# An antibody Fv against a Rokubacteria PEGA domain

The surface covered by this antibody fragment was a set of strands and flanking loops, where exposed acidic and basic side chains lay among prolines and hydrophobic residues. It belonged to a PEGA domain-containing protein from a Candidatus Rokubacteria bacterium.

Target sequence: MSYVIVRFVEPREVYIDDQAQGSNLAASGKPRALFVGAGVHTFRLGGAADVDPPTQKLDVPERPILDPFSVAFHKC

Starting heavy and light variable domains: VH: EVQLQQSGGELAKPGASVKMSCKSSGYTSTHDYMHWAKQAAGAGLEWIGYIQPGTGGAAYNAAFKGKATLAADKSSSTAYMAAAALTSEDSAVYYCARENHNYLDYWGQGTTLTVSS VL: DVLMTQAPLTLPVSLGDQASISCRSSQADPNNMLNLFLEWYLQKPGQSPALLIYKASNRFSGVPDRFSGSGSGTDFTLKISRVEAEDLGVYYCFQGLQFPFTFGGGTKLEIK

Predicted structure:
């Protein structure tokens, strides 16, 4: 099992393997730790089609909440 | 212990393509991102993009889309960067760097590319 | 793209002096997130860059305690309390918050 943060310039719904996970940001504006199984997952963001790359297929290592795995997207 | 060994310097003609390598040793993770950066003579560093060797997942600085292509071969622990349609402005030292825990902790020694005018 | 502006561009010092290098982001940071992804690198003459500071203020393993980083929002500072010969080179700040990730223009620390 693993914790992941998704970095993006603004709050967006995160989808992991097409399942909604909630926002990438907590109400404070800080990254929100998402809980997911270790292994290969496909990440994408909801909302407007202004995200680059549009999806990322990544192999997520086991990471504790204080040292999460990071995924970043660019707003284009 | 952790080492990133980059391929030797390249001399290329305008319009050609080049492929350089970054071989990692001293760790076995394929989850860490491998970043690439460019440093032209007398200039600062410019981020090109990254790749996750385990999946081939990659992301690019828009300035290098169409110029640079990142790849990895996890069986040989080697990451690659190819550059196409070379011009003299592509002449630079190119670095690979490992991202572990959200910072670039180890860097290769650099590969010098010289594109003749 | 986020522009990271460093000052000064060249910093001549005598050995034993204190040195201070600034880095400023062109992008507003209303949620104070940049410090979490703000790093400092030193490139010594003829060498690759090496990590000094991550998360704005944390020294990387093996970095002497004469190096300290500080700042928040858009303004960051690297200080060297007493410059040694091994500290000479070019210092770069780096933001890993937004794509494209960007380096500052560099500050060359050199002997007067």
């Amino acid at each position: 099992m693993s914790y992941v943060i998704v970095r993006f310039v603004e709050p967006r719904e995160v989808y992991i393997d097409d399942q909604a996970q909630g926002s990438n940001l907590a109400a404070s504006g800080k990254p929100r730790a998402l809980f997911v199984g270790a292994g290969v997952h496909t990440f994408r963001l909801g909302g407007a089609a202004d995200v680059d790359p549009p999806t990322q297929k990544l192999d997520v290592p086991e990471r504790p909440i204080l040292d999460p795995f990071s995924v970043a997207f660019h707003k284009c | 212990e952790v080492q990133l060994q980059q391929s030797g310097g390249e001399l290329a003609k305008p319009g050609a393509s080049v492929k350089m390598s970054c071989k990692s040793s001293g760790y076995t993770s394929t989850h860490d991102y491998m970043h690439w950066a460019k440093q032209a003579a007398g200039a600062g560093l410019e981020w090109i993009g990254y790749i996750q060797p385990g999946t081939g997942g990659a992301a690019y600085n828009a300035a290098f889309k169409g110029k640079a292509t990142l790849a990895a071969d996890k069986s040989s622990s080697t990451a690659y960067m190819a550059a196409a349609a070379l011009t003299s402005e592509d002449s630079a030292v190119y670095y690979c760097a490992r991202e572990n825990h959200n910072y670039l902790d180890y860097w290769g020694q650099g590969t010098t590319l010289t594109v003749s005018s | 793209d986020v522009l990271m502006t460093q000052a000064p561009l060249t910093l001549p010092v005598s050995l034993g002096d204190q040195a201070s290098i600034s880095c400023r982001s062109s992008q507003a940071d209303p949620n104070n997130m940049l410090n979490l992804f703000l790093e400092w690198y030193l490139q010594k003459p003829g060498q690759s860059p090496a990590l000094l500071i991550y998360k704005a203020s944390n020294r990387f393993s093996g970095v002497p305690d004469r190096f300290s980083g500080s700042g928040s929002g858009t303004d960051f500072t690297l200080k060297i309390s007493r410059v040694e010969a091994e500290d000479l080179g070019v210092y770069y700040c780096f933001q890993g918050l937004q794509f494209p990730f960007t380096f500052g223009g560099g500050t060359k620390l050199e002997i007067k």

All structures and outcomes here were computed from models of the interface, not measured. Numbering runs sequentially along each chain rather than by an antibody scheme. Binder residues are marked heavy or light, and all others are the target's.

At the start, the heavy chain lay mainly along the stretch from Asp52 to Ser70, and also reached Arg7. The light chain covered Arg7, Val9, the loop around Pro31, and Ala72 to His74. Each step was made on the best design so far and compared with it.

## Heavy E99D/light N31Y

Heavy Glu99, in CDR-H3, formed a salt bridge with Arg7, and light Asn31, in CDR-L1, rested on Gly29. With both replaced, predicted affinity was essentially unchanged, and the starting design was retained. The shorter aspartate lost the bridge, while the tyrosine reached Glu10 and Pro11. A loss and a gain may have cancelled.

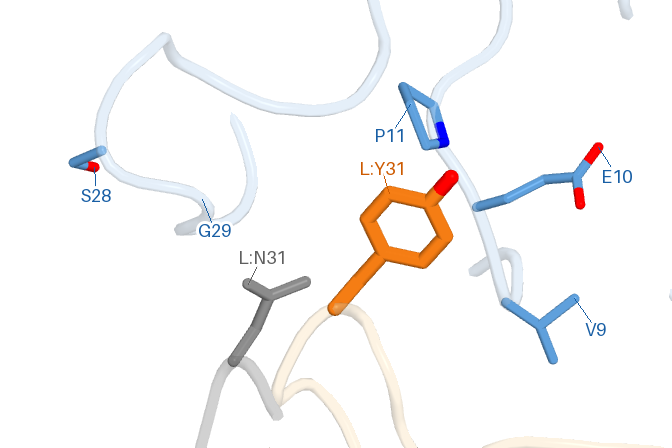
Light N31Y near Glu10, Pro11 and Gly29, with the old side chain gray, the new one orange and target residues blue. Here and below, any dashes link polar atoms that lie close in one sampled model; a bond that most other predictions lack is treated as absent in the text.

## Heavy H101Q/light M33R

Heavy His101 lay against Asp67 and hydrogen-bonded to it, while light Met33 contacted Pro31. The calculation strongly disfavored the pair, which yielded no reliable binding pose. Arginine may have been ill suited to a neighborhood containing Arg7 and Lys30, or glutamine a poor substitute for the histidine ring.

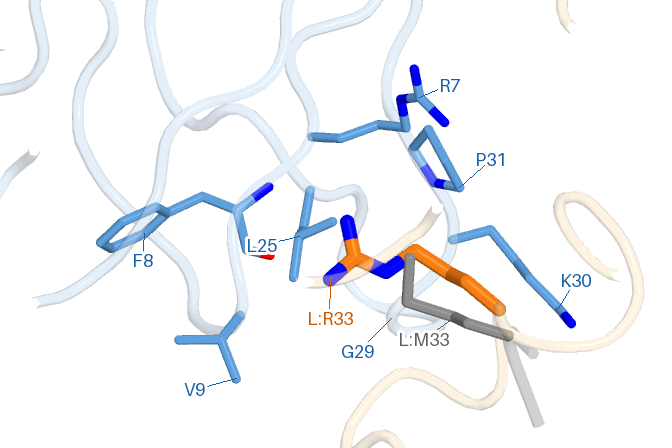
Light M33R laid onto the earlier pose, near Arg7, Lys30 and Pro31.

## Heavy Y50T/Q52K

In CDR-H2, heavy Tyr50 hydrogen-bonded to Gln56. Heavy Gln52 lay over Leu58 and Asp59 and bonded to the latter's backbone. The predicted effect was strongly negative, and the antibody could not be placed with confidence. Lysine might have seemed a match for Asp59, but it lacks the amide that probably suited this exposed backbone. The share due to each mutation was unresolved.

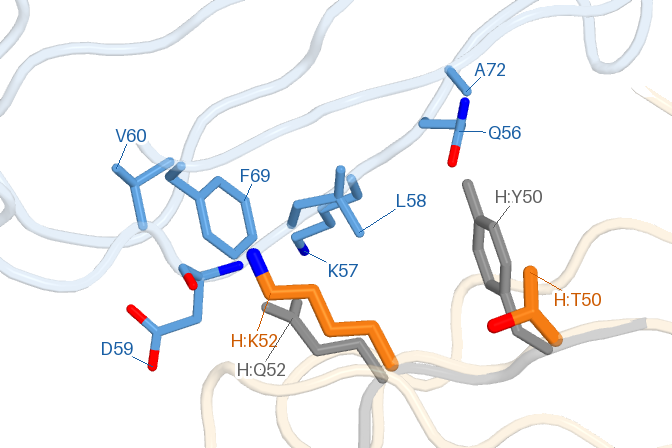
Heavy Y50T/Q52K laid onto the earlier pose, beside Gln56, Leu58 and Asp59.

## Heavy H31S/D32M

This step altered CDR-H1, where heavy His31 covered Asp59 and Pro61 and heavy Asp32 paired with Arg63. Predicted affinity fell. Serine kept only the contact with Pro61, and methionine merely grazed Arg63. Losing both the salt bridge and the ring's coverage probably accounted for the decline.

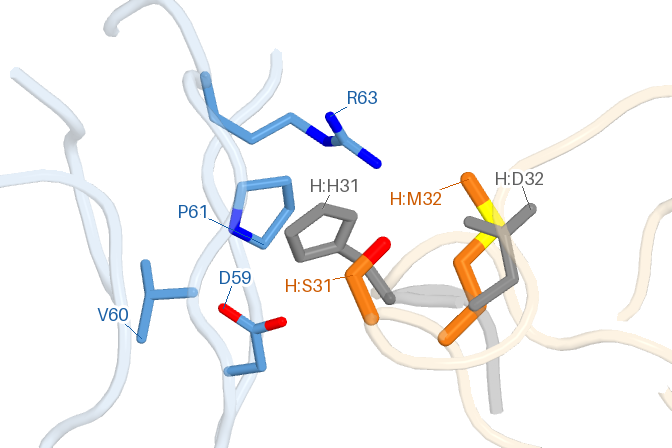
Heavy H31S/D32M with Asp59, Pro61 and Arg63.

## Heavy H31M/light F99E

Heavy His31, over Asp59 and Pro61, was changed together with light Phe99 of CDR-L3, which spread across Ala72, Phe73 and His74 and made a backbone hydrogen bond to His74. The combination was computed to be very unfavorable, with no dependable pose. Glutamate would have replaced an aromatic face with a negative charge near Asp52, a plausible cause, although the methionine may have contributed.

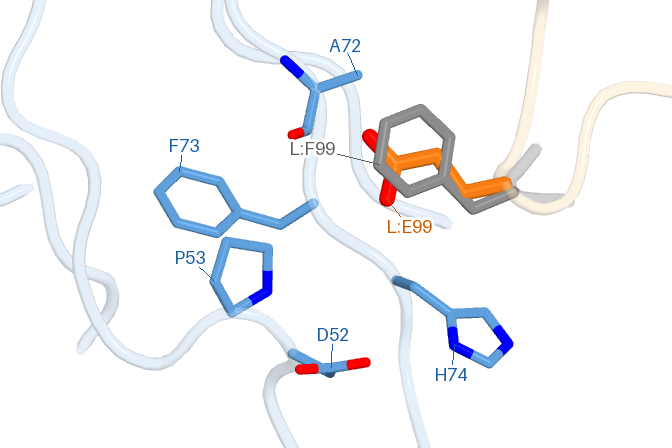
Light F99E laid onto the earlier pose, near Asp52, Ala72, Phe73 and His74.

## Heavy N100K/light N31Y

Heavy Asn100 had no persistent partner, and light Asn31 touched Gly29. Predicted affinity rose, and this became the best design so far. The lysine's backbone hydrogen-bonded to Arg63, while the tyrosine covered Glu10, Pro11 and Leu25. Unlike in the first step, the ring's added packing came with heavy Glu99 intact, which may explain the difference. The lysine's share could not be separated.

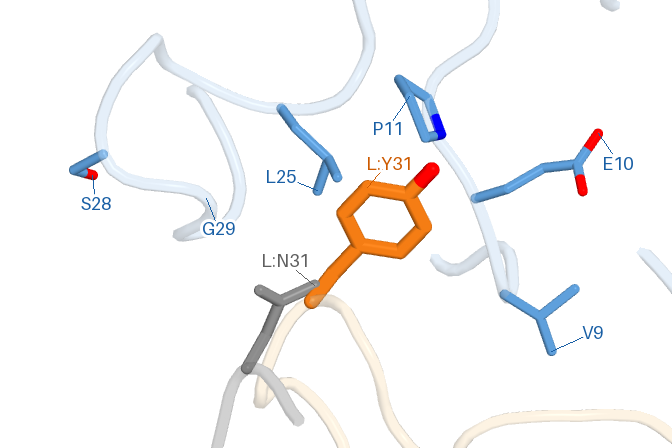
Light N31Y among Glu10, Pro11, Leu25 and Gly29.

## Heavy Y33G/light P100L

Heavy Tyr33 sat against Phe69 and hydrogen-bonded to the Ser70 backbone, whereas light Pro100 only brushed His74. The predicted effect was markedly negative. Leucine gained packing on His74, but glycine made no lasting contact, and heavy Asn102 lost a hydrogen bond to Ser70. Removing the tyrosine probably left a hollow that gains elsewhere could not offset.

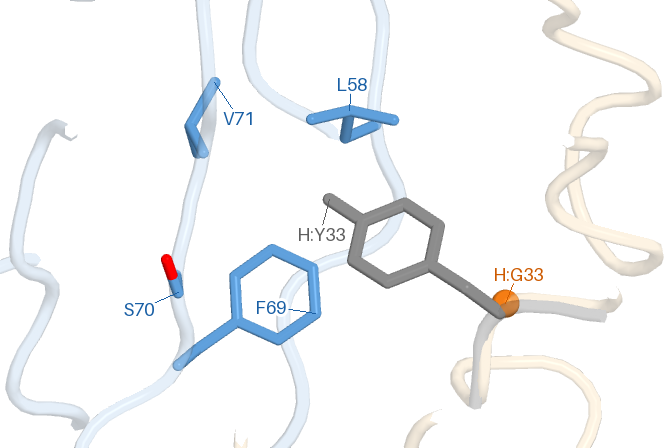
Heavy Y33G with Leu58, Phe69 and Ser70.

## Heavy Y50N/light F99Y

Heavy Tyr50 still bonded to Gln56, and light Phe99 lay on Ala72 and His74. The calculation favored this step, and both mutations were carried forward. Light Tyr99 also covered Phe73 and paired with it backbone to backbone, while heavy Asn102 gained a hydrogen bond to Arg7.

Heavy Asn50 had no stable partner, and the backbone bonds involving heavy Thr55 with Lys57 and heavy Lys100 with Arg63 lapsed. Better seating of CDR-L3 may have outweighed these losses. The Gln56 bond appeared dispensable, which cast more suspicion on the earlier heavy Q52K.

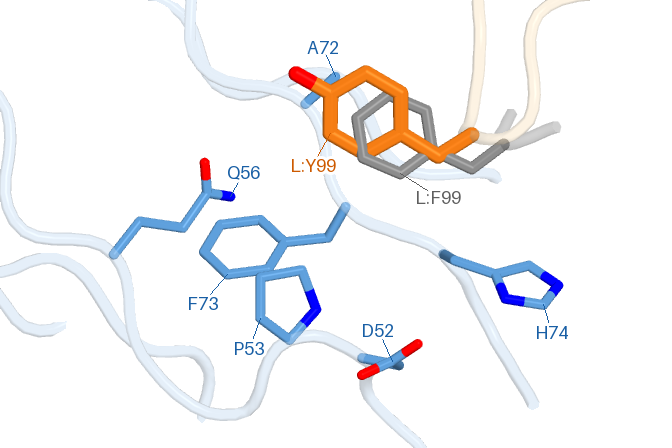
Light F99Y beside Ala72, Phe73 and His74.

## Heavy Y33K/light Y99F

Here the mutations fell on heavy Tyr33, at Phe69 and Ser70, and light Tyr99, along Ala72 to His74. Predicted affinity dropped steeply. Lysine only skimmed Leu58, Phe69 and Ser70. The restored phenylalanine touched Pro53, Ala72 and His74 but lost Phe73. Because earlier designs had accommodated that phenylalanine, the lysine was the likelier main cause.

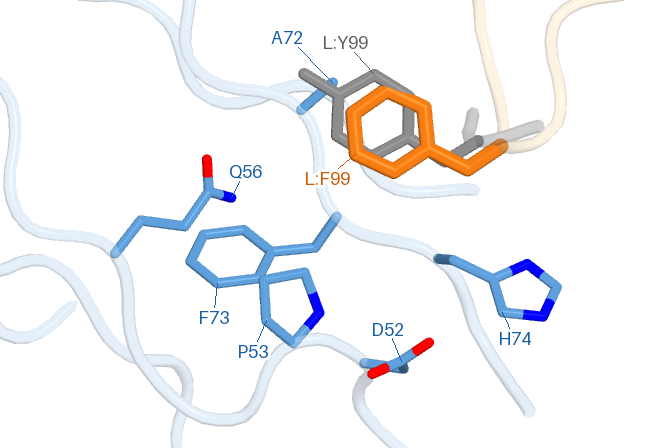
Light Y99F near Pro53, Ala72, Phe73 and His74.

## Heavy Y33R/T55K

Heavy Tyr33, still on Phe69 and Ser70, was replaced along with heavy Thr55, which rested on Leu58 and Asp59. This pair was computed to be highly unfavorable. Arginine preserved the Phe69 packing and the Ser70 backbone bond, but brought a positive charge close to Arg7. The lysine lay on Val40 instead, and heavy Gln52 lost Leu58. Repulsion and a loosened CDR-H2 could both have mattered.

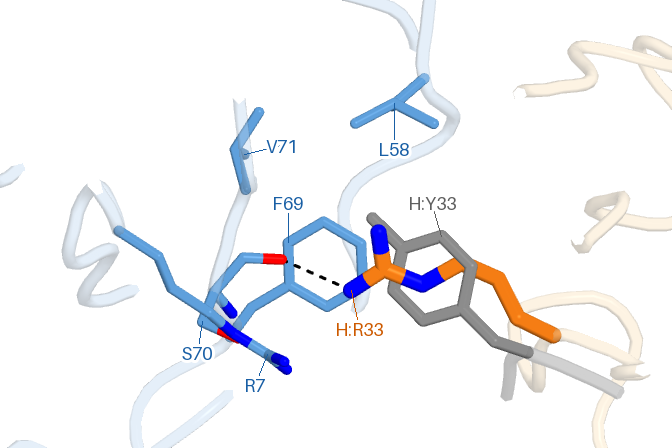
Heavy Y33R with Arg7, Phe69 and Ser70.

## Heavy K100E/light Y31F

Heavy Lys100 was by now only marginally in contact with Arg63, and light Tyr31 covered Glu10, Pro11 and Leu25. The calculation weighed heavily against the change. Phenylalanine kept the same neighbors, and glutamate formed no salt bridge with Arg63. The contacts did not explain the result.

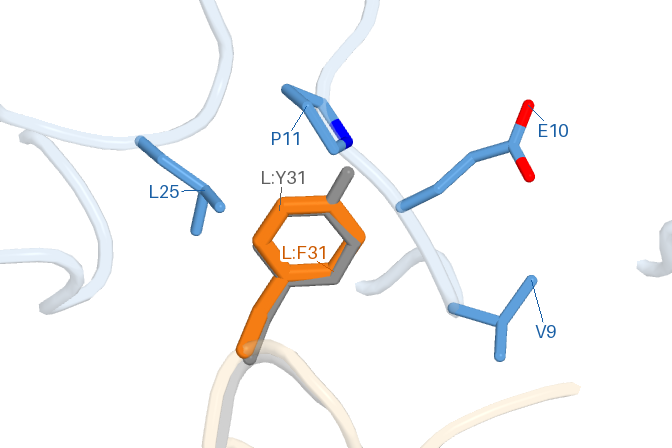
Light Y31F among Glu10, Pro11 and Leu25.

## Light P100G

Light Pro100, in CDR-L3, now rested against His74. The predicted effect of replacing it was positive, and the glycine was kept. It made no sustained contact itself, but light Gln98 gained His74 and light Tyr99 reached Pro53. As this was a lone mutation, the benefit belonged to it, perhaps because a freer backbone let its neighbors settle.

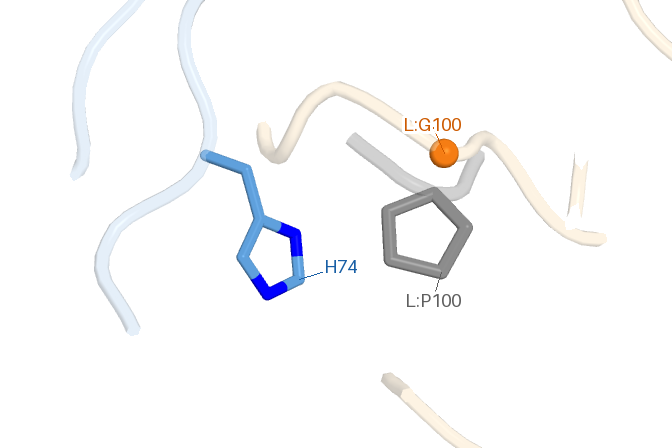
Light P100G beside His74.

## Heavy E99I/light Y99D

Heavy Glu99 held the salt bridge to Arg7, while light Tyr99 spanned Pro53 and Ala72 to His74, with backbone hydrogen bonds to Phe73 and His74. Predicted affinity fell sharply, and no convincing pose emerged. Isoleucine could not pair with the arginine, and aspartate put a small acid in place of a ring near Asp52. Either might have sufficed, though the outcome echoed the step containing light F99E.

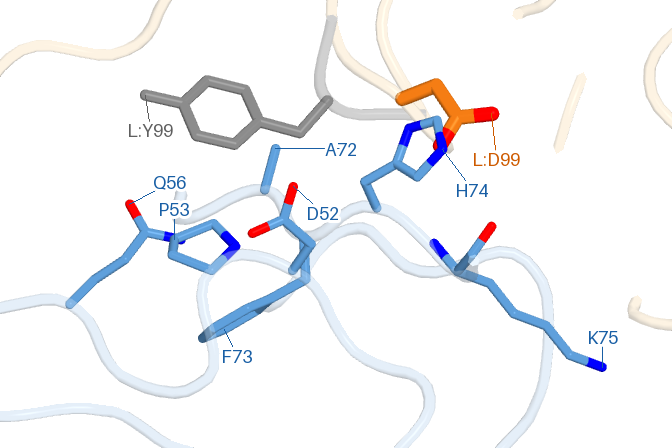
Light Y99D laid onto the earlier pose, near Asp52, Pro53, Phe73 and His74.

## Heavy Q52D

Heavy Gln52 lay across Leu58 and Asp59 and bonded to the Asp59 backbone. Its replacement was strongly disfavored by the calculation. Aspartate retained the backbone bond and the Leu58 contact but no longer packed against Asp59. Shorter reach and an acid beside an acid were the probable costs, and a preserved hydrogen bond did not make up for them.

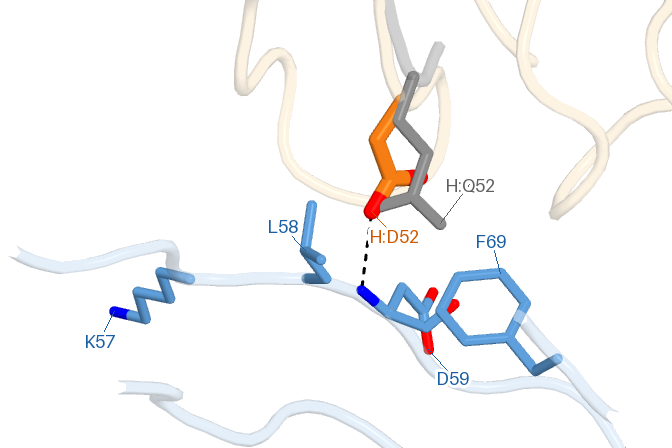
Heavy Q52D with Lys57, Leu58 and Asp59.

## Heavy T55S/light G96S

Heavy Thr55 contacted Leu58 and Asp59, and light Gly96 hydrogen-bonded to Arg7 through its backbone. The step was computed to be favorable and became the best design so far. Heavy Ser55 kept Leu58 and recovered the bond to the Lys57 backbone. Light Ser96 retained the backbone bond to Arg7 and added a side-chain bond, while heavy Asn102 let go of that arginine.

Light-chain packing also shifted, with gains that included Phe8 and Pro31 and a loss at Glu10. Both small hydroxyl groups found partners, so either may have driven the improvement.

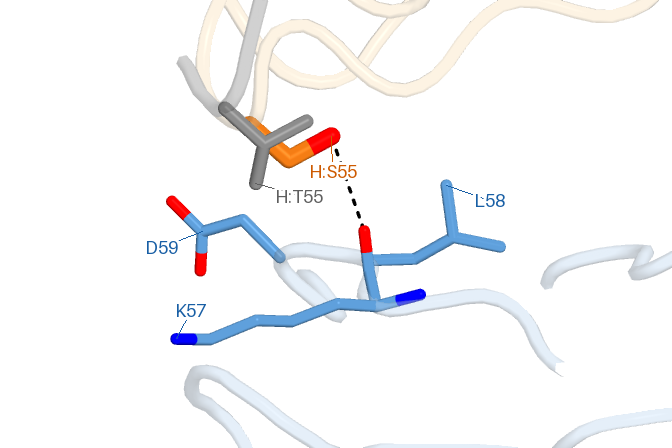
Heavy T55S beside Lys57, Leu58 and Asp59.

## Light Y31M/Q98I

Light Tyr31 covered Pro11 and Leu25. Light Gln98 lay on Phe8 and Val9 and hydrogen-bonded to the Lys75 backbone. The predicted effect was negative by a wide margin. Methionine touched Leu25 and Gly29 but left Pro11, and isoleucine kept only Val9. Light Tyr99 also lost Pro53 and its backbone pairing with Phe73. These nonpolar replacements apparently fitted less well, with consequences along CDR-L3.

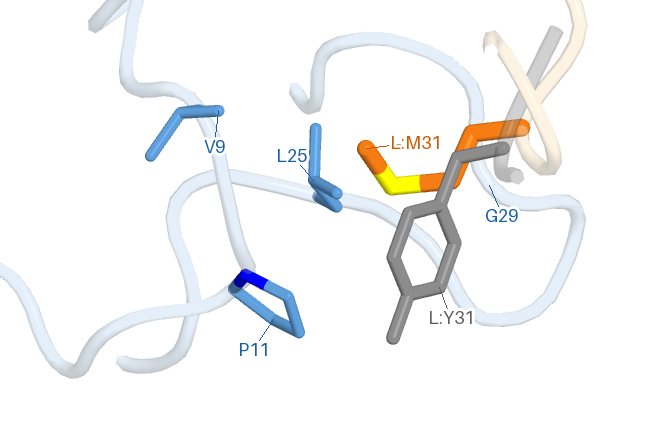
Light Y31M near Pro11, Leu25 and Gly29.

## Heavy S55N

Heavy Ser55 bonded to the Lys57 backbone and touched Leu58. With asparagine there, predicted affinity declined. The hydrogen bond survived, but the Leu58 contact did not, although heavy Tyr33 picked up that leucine. Farther away, light Gln98 lost Phe8 and light Tyr99 lost Pro53, suggesting that the larger side chain shifted the antibody's seating.

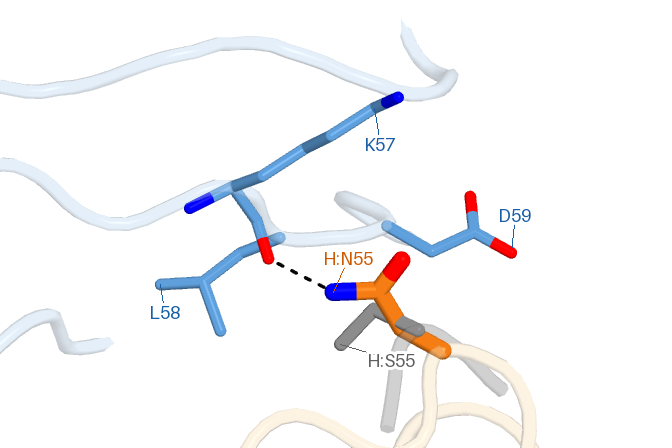
Heavy S55N with Lys57, Leu58 and Asp59.

## The resulting design

The best design overall combined heavy Y50N/T55S/N100K with light N31Y/G96S/F99Y/P100G. Its predicted affinity was far above that of the start, and its interface was modelled with confidence.

Final sequences: VH: EVQLQQSGGELAKPGASVKMSCKSSGYTSTHDYMHWAKQAAGAGLEWIGNIQPGSGGAAYNAAFKGKATLAADKSSSTAYMAAAALTSEDSAVYYCAREKHNYLDYWGQGTTLTVSS VL: DVLMTQAPLTLPVSLGDQASISCRSSQADPYNMLNLFLEWYLQKPGQSPALLIYKASNRFSGVPDRFSGSGSGTDFTLKISRVEAEDLGVYYCFQSLQYGFTFGGGTKLEIK

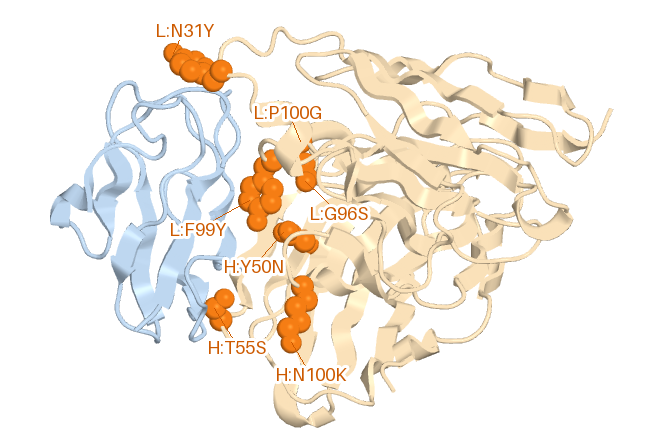
The final complex, with the target pale blue, the binder pale orange and side chains that differ from the start as orange spheres.

## What the target wants from a binder

The predictions favored tyrosines at heavy 33 against Phe69 and Ser70, at light 31 over Pro11 and Leu25, and at light 99 across Pro53 and Ala72 to His74. The target's charges were met by heavy Glu99 and light Ser96 at Arg7, heavy Asp32 at Arg63, and histidines at heavy 31 and 101 beside Asp59 and Asp67. Exposed backbone suited neutral polar side chains: heavy Gln52, the small heavy Ser55 and light Gln98. Glycine was preferred to proline at light 100, and heavy 50 needed no direct contact.

The calculations argued against charge at heavy 52, acids at light 99, glycine or basic residues at heavy 33, and asparagine or lysine at heavy 55. Most of these preferences came from paired mutations and remained inferences. Only those for light Gly100, heavy Gln52 over aspartate and heavy Ser55 over asparagine were tested alone.